Interviewer: What surface does this minibinder cover?

Designer: A largely hydrophobic stretch of strands, with adjoining loops and a short helix, on a plastid lipid-associated protein/fibrillin conserved domain-containing protein from flowering plants. All structures and outcomes here are computed, and none has been confirmed by experiment.

Interviewer: The target sequence is: MLRLCGFAMAATASASAASLSLRSSPFKLNPPKLNSVTLRFPHLNRRYNSAFRVVAASVSVSNPNVQTGPDDLVASILSKVVQTDGGVLLKEEEHKEVAEVAQELQKYCVSEPVKCPLIFGEWDVAYCSRPTSPGGGYRSAIGRLFFNTKQMVQVVEAPDIVRNKVSLSVLSFLDVEVSLQGKLKALDGEWIQVIFEAPELKVGSWQVQYGGQSEVKLRITYVDEKIRLGLGSRGSLFVFQRI

The 94-residue starting binder is: DDDDLSEEEREEYKKVEKELLKRLLEKFKEEFGPDFDPDGFNFDPDDPEDLEEFKKAFKEFFERHAEFMEIPEGGGDKYRLNEMKALLEALDKL

What does E70G do?

Designer: Binder E70 lies in the loop after helix 2, against target V216. With glycine, predicted affinity rises sharply. The binder shifts, G70 makes a backbone-to-backbone hydrogen bond with target E215, and binder E67 trades its salt bridge with target R130 for hydrogen bonds to the backbone of S233 and R234. Glycine's small size and flexibility probably let the loop settle closer. This becomes the best design so far, and E70G is carried forward.

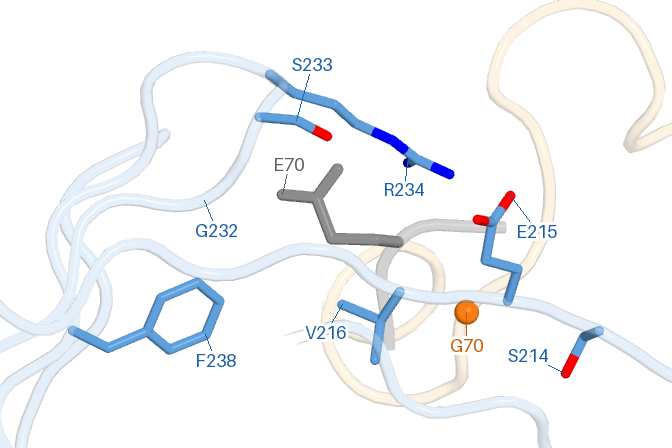
E70G is shown near target E215, V216 and R234, with the old side chain gray, the new residue orange and target residues blue. Only one of the repeated predictions is pictured each time, with dashes for its possible hydrogen bonds; some don't hold up in repeat predictions, and the text doesn't count them.

Interviewer: What about K27R, in helix 1?

Designer: Binder K27 rests against target F173. Predicted binding is unchanged from the best design so far. Arginine touches the same ring, probably because both side chains offer a long hydrocarbon stem beneath the charge. Lysine stays.

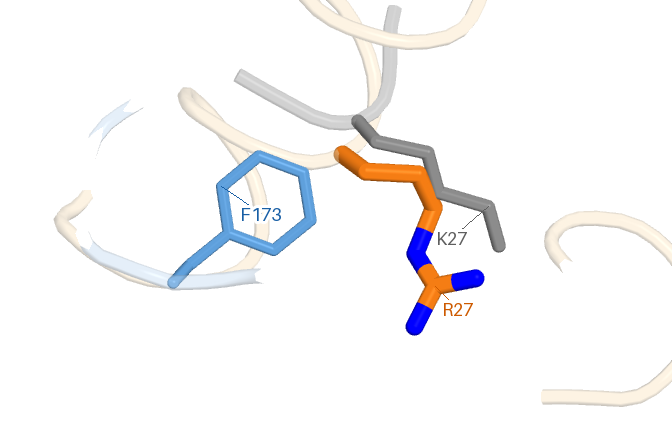
K27R is shown beside target F173.

Interviewer: And G40W?

Designer: Binder G40 is a loop residue with no consistent target contact. The predicted effect is neutral, so glycine stays. Tryptophan reaches target K28, but the binder moves and its E60 loses touch with target G137 and Y138. The gain and the losses may cancel.

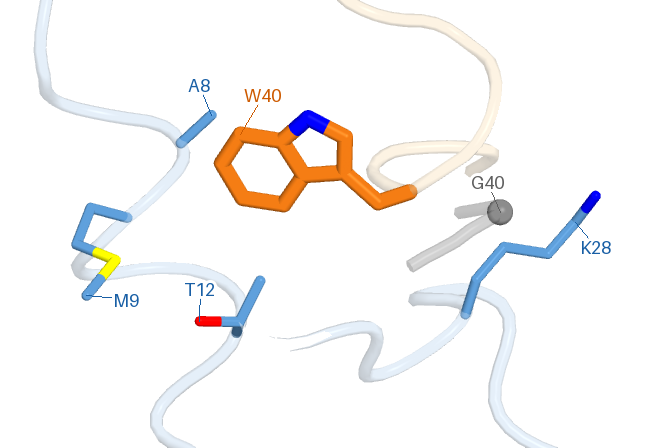
G40W is shown with target A8, M9, T12 and K28.

Interviewer: How does P72N fare?

Designer: Binder P72, in the loop after helix 2, only grazes target R234. This variant is less likely to bind, by the model, and is dropped. Asparagine finds no lasting partner, and in the shifted complex binder E60 loses target G137 and Y138. Proline restricts the backbone, so its value may lie in shaping the loop.

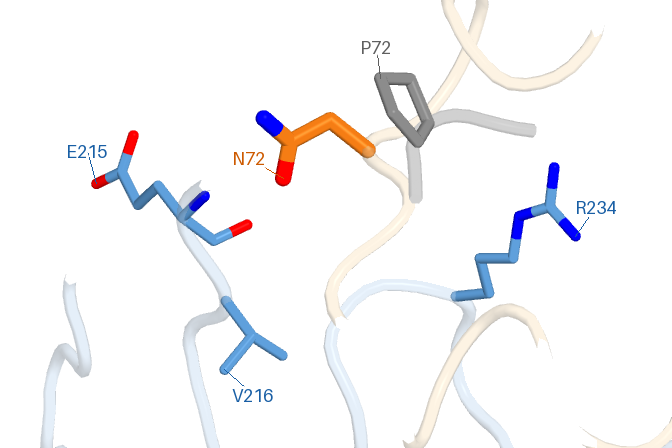
P72N is shown near target E215, V216 and R234.

Interviewer: What happens with F54V?

Designer: Binder F54, in helix 2, nestles against target F146 and F147. Predicted affinity falls, so phenylalanine is retained. Valine keeps only the F146 contact, and the binder repositions. It is probably too short to span both rings, and its branching near the backbone is also less suited to a helix.

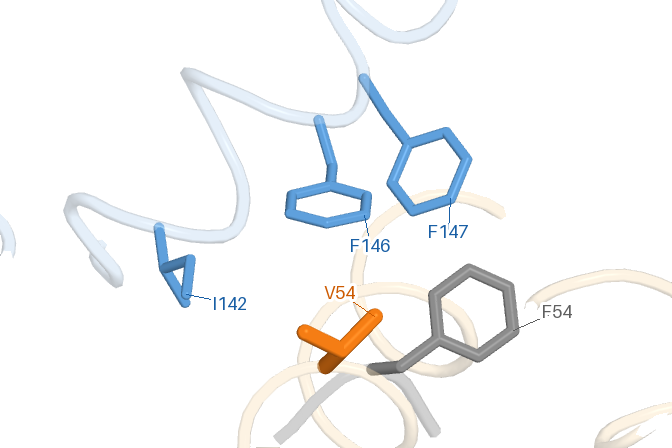
F54V is shown with target I142, F146 and F147.

Interviewer: And E60D, on the same helix?

Designer: Binder E60 hydrogen-bonds to target S133 and the backbone of Y138, and touches G137. Predicted binding is essentially unchanged, and the edit is not kept. Aspartate bonds to the backbone of target G137 instead, which suggests that this polar patch accepts more than one arrangement.

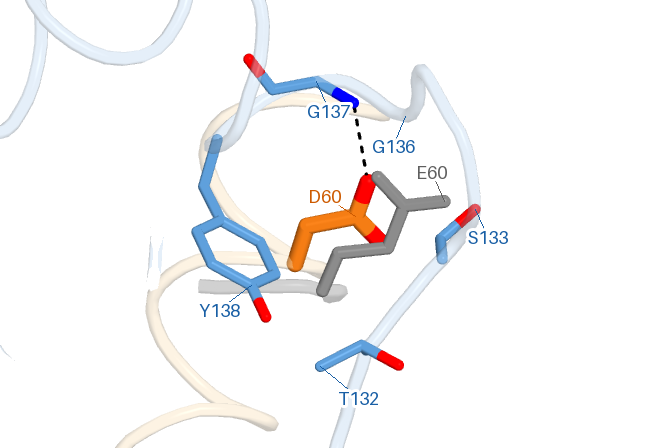
E60D is shown beside target S133, G137 and Y138.

Interviewer: What does F32M do?

Designer: Binder F32, in helix 1, touches target F173. The edit is expected neither to help nor to hurt, and is set aside. Methionine holds no regular contact, but as the binder adjusts, its F68 reaches target F238 and its L94 reaches target V203. Those gains may offset the missing ring.

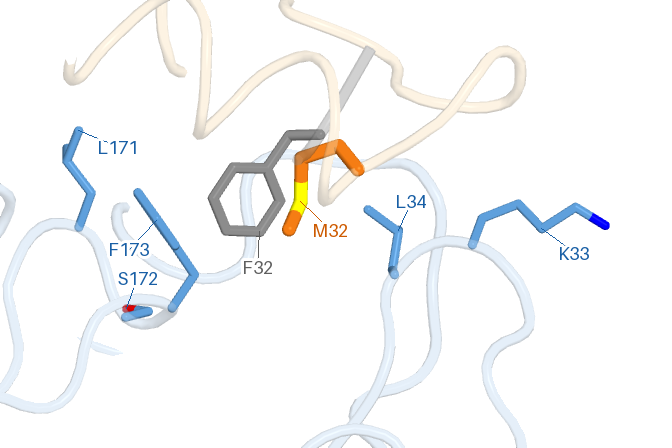
F32M is shown near target L171, S172 and F173.

Interviewer: What about A57M?

Designer: Binder A57, in helix 2, sits against target F147. Predicted affinity holds level, so alanine stays. Methionine keeps that contact and extends to target G137, I142, G143 and F146. There seems to be room for it, but the contacts don't explain why the wider reach brings no gain.

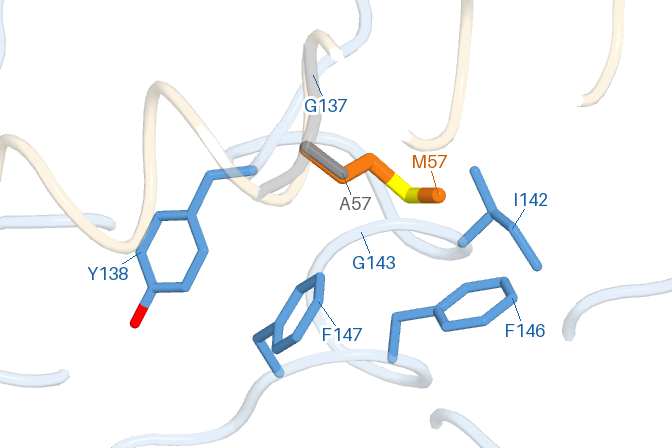
A57M is shown among target G137, I142, G143, F146 and F147.

Interviewer: And E53D?

Designer: In the best design so far, E53 of helix 2 has no stable target partner. The predicted effect is neutral, and glutamate remains. Aspartate forms a salt bridge with target R23, while the binder shifts and its G70 loses the backbone bond to target E215. One polar interaction may simply replace another.

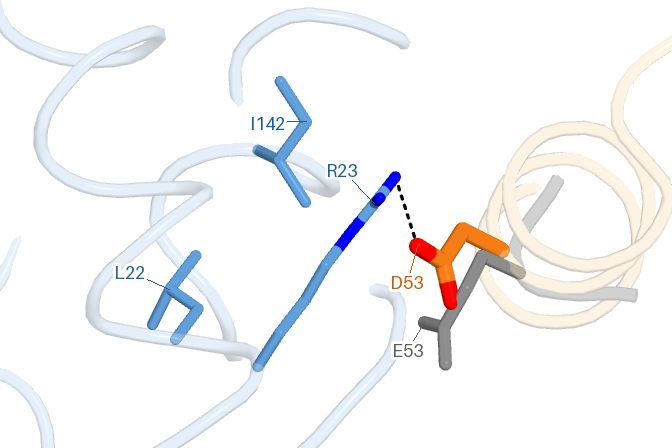
E53D is shown with target L22, R23 and I142.

Interviewer: How does L87F fare, in helix 3?

Designer: Binder L87 contacts target V176 and L201. Predicted binding is unchanged, so leucine is kept. Phenylalanine adds target V170, L174 and V203, but binder R64 loses its hydrogen bond to target Y138, as binder E67 does with target S233. The ring appears to suit this greasy patch, perhaps at a cost elsewhere.

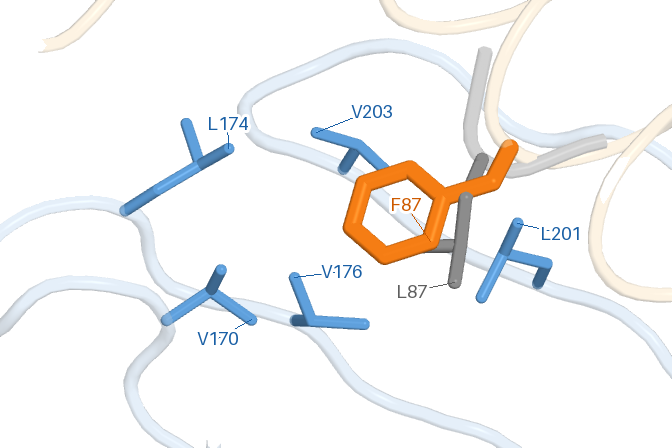
L87F is shown among target V170, L174, V176, L201 and V203.

Interviewer: What happens with Y79D?

Designer: Binder Y79, also in helix 3, lies across target P199, Y210 and G211. Predicted affinity falls steeply, and the edit is discarded. Aspartate makes no sustained contact, the binder moves, and its M69 loses target V178. The likely reason is that a short, charged side chain cannot replace a broad ring against proline and tyrosine, and is costly to remove from water.

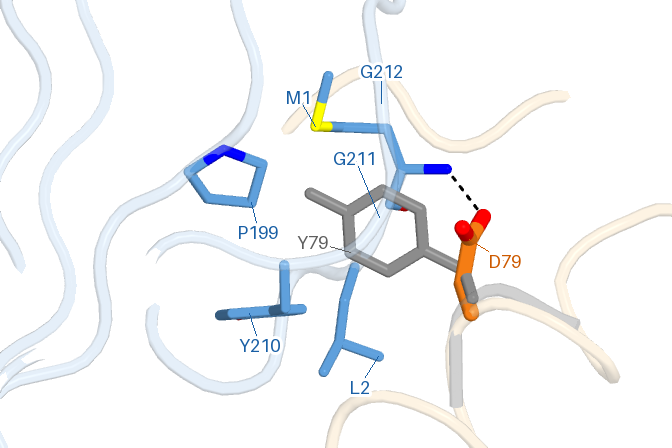
Y79D is shown near target P199, Y210 and G211.

Interviewer: And F68H?

Designer: Binder F68, late in helix 2, touches target V125, M152, Q154, N164 and V166, and its backbone hydrogen-bonds to N164. Predicted binding is reduced, so phenylalanine stays. Histidine meets target C128 and F238 instead, and in the altered pose binder R64 loses hydrogen bonds to target D85 and Y138. The smaller, more polar ring is probably a poorer match for the valines and methionine on these strands.

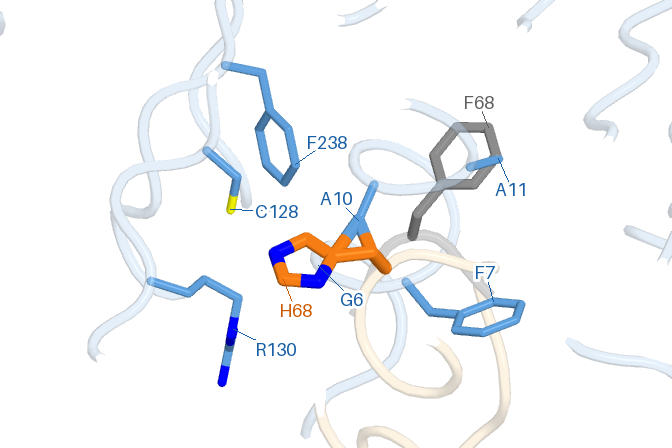
F68H is shown with target C128, R130 and F238.

Interviewer: What does E83F do?

Designer: Binder E83, in helix 3, leans on target Y210 and hydrogen-bonds to it. Predicted binding is improved. Phenylalanine gives up that bond, keeps the Y210 contact and adds target L201. The binder also resettles, with its G70 backbone bonding to target S214. A nonpolar ring probably suits a site between leucine and tyrosine better than a charge does. The best design so far now carries E70G+E83F.

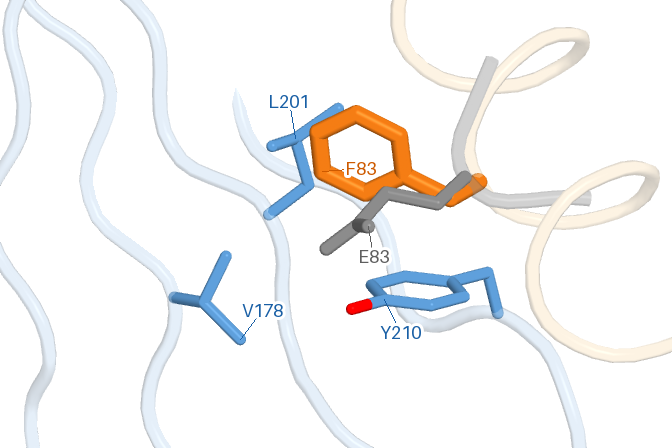
E83F is shown beside target V178, L201 and Y210.

Interviewer: What about E63Y on that background?

Designer: Binder E63, in helix 2, has no persistent contact with the target. Predicted affinity is about the same, and the edit is left out. Tyrosine lies along the target from R130 to P134, and its backbone hydrogen-bonds to R130. These added contacts leave the flat outcome unexplained.

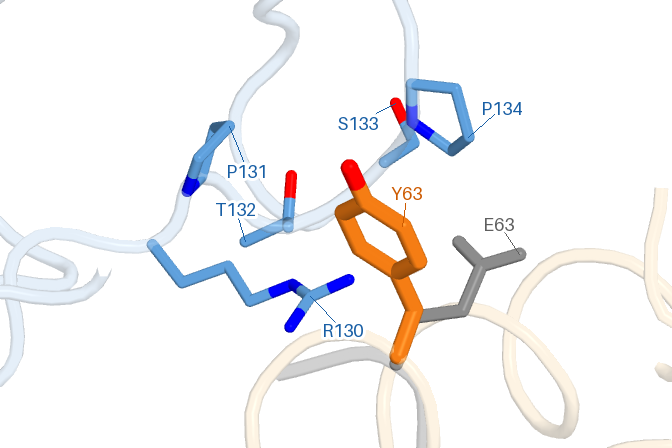
E63Y is shown along target R130, P131, T132, S133 and P134.

Interviewer: And A57L?

Designer: Binder A57 now touches target G143. This variant is no more or less likely to bind, by the model, so alanine remains. Leucine adds target G137, F146 and F147. Together with the methionine variant, this suggests that the position tolerates a larger hydrophobic side chain without needing one.

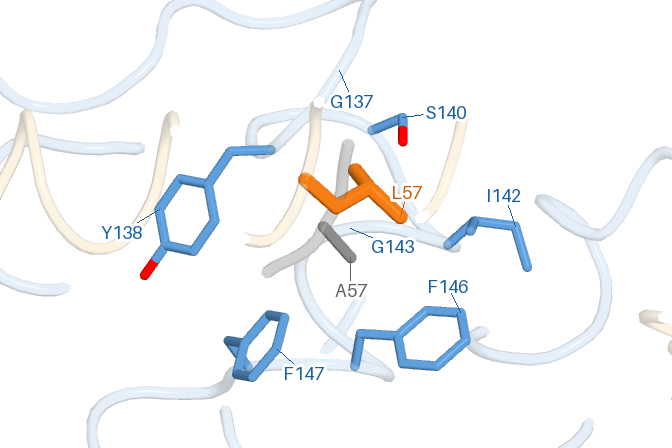
A57L is shown among target G137, G143, F146 and F147.

Interviewer: How does L91K fare?

Designer: Binder L91, near the end of helix 3, contacts target L174. The predicted effect is neutral, and leucine stays. Lysine finds no fixed partner, while the binder shifts and its K93 meets target V203. The leucine contact may be peripheral enough to spare, with lysine free to face water.

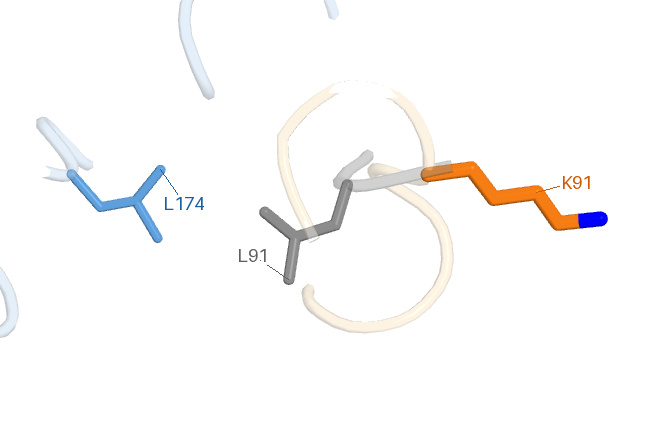
L91K is shown near target L174.

Interviewer: Which design comes out best overall?

Designer: The one with E70G+E83F. Its predicted binding is greatly improved over the start, and its interface is modelled with confidence. Its sequence is: DDDDLSEEEREEYKKVEKELLKRLLEKFKEEFGPDFDPDGFNFDPDDPEDLEEFKKAFKEFFERHAEFMGIPEGGGDKYRLNFMKALLEALDKL

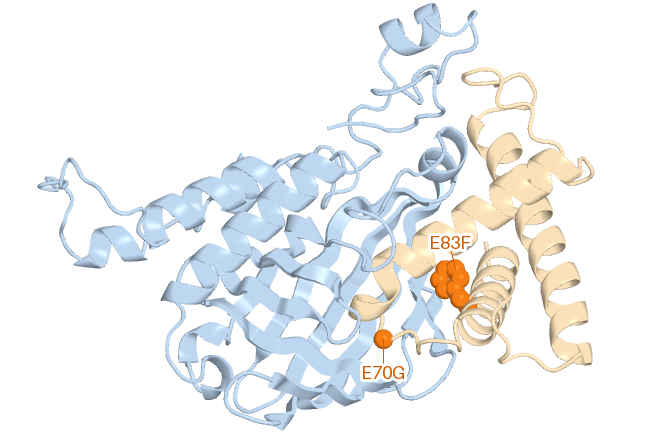
The whole complex is shown with the target pale blue, the binder pale orange and the E70G+E83F positions as orange spheres.

Interviewer: So what does this target want from a binder?

Designer: The predictions favor aromatic side chains on separate hydrophobic patches. In helix 2, binder F54 covers target F146 and F147, and binder F68 sits on the strands around target V125, M152 and V166. In helix 3, binder Y79 meets target P199 and Y210, and binder F83 meets target L201 and Y210. In the loop between those helices, they favor glycine at 70, where the backbone bonds to the target, and proline at 72.

The substitutions expected to hurt are valine at binder position 54, histidine at 68, asparagine at 72 and, above all, aspartate at 79. Binder positions 27, 32, 53, 60 and 91 tolerate the alternatives tried. Larger side chains at 40, 57, 63 and 87 touch more of the target without raising predicted affinity, so the predictions favor matching the chemistry of each patch over simply adding contacts.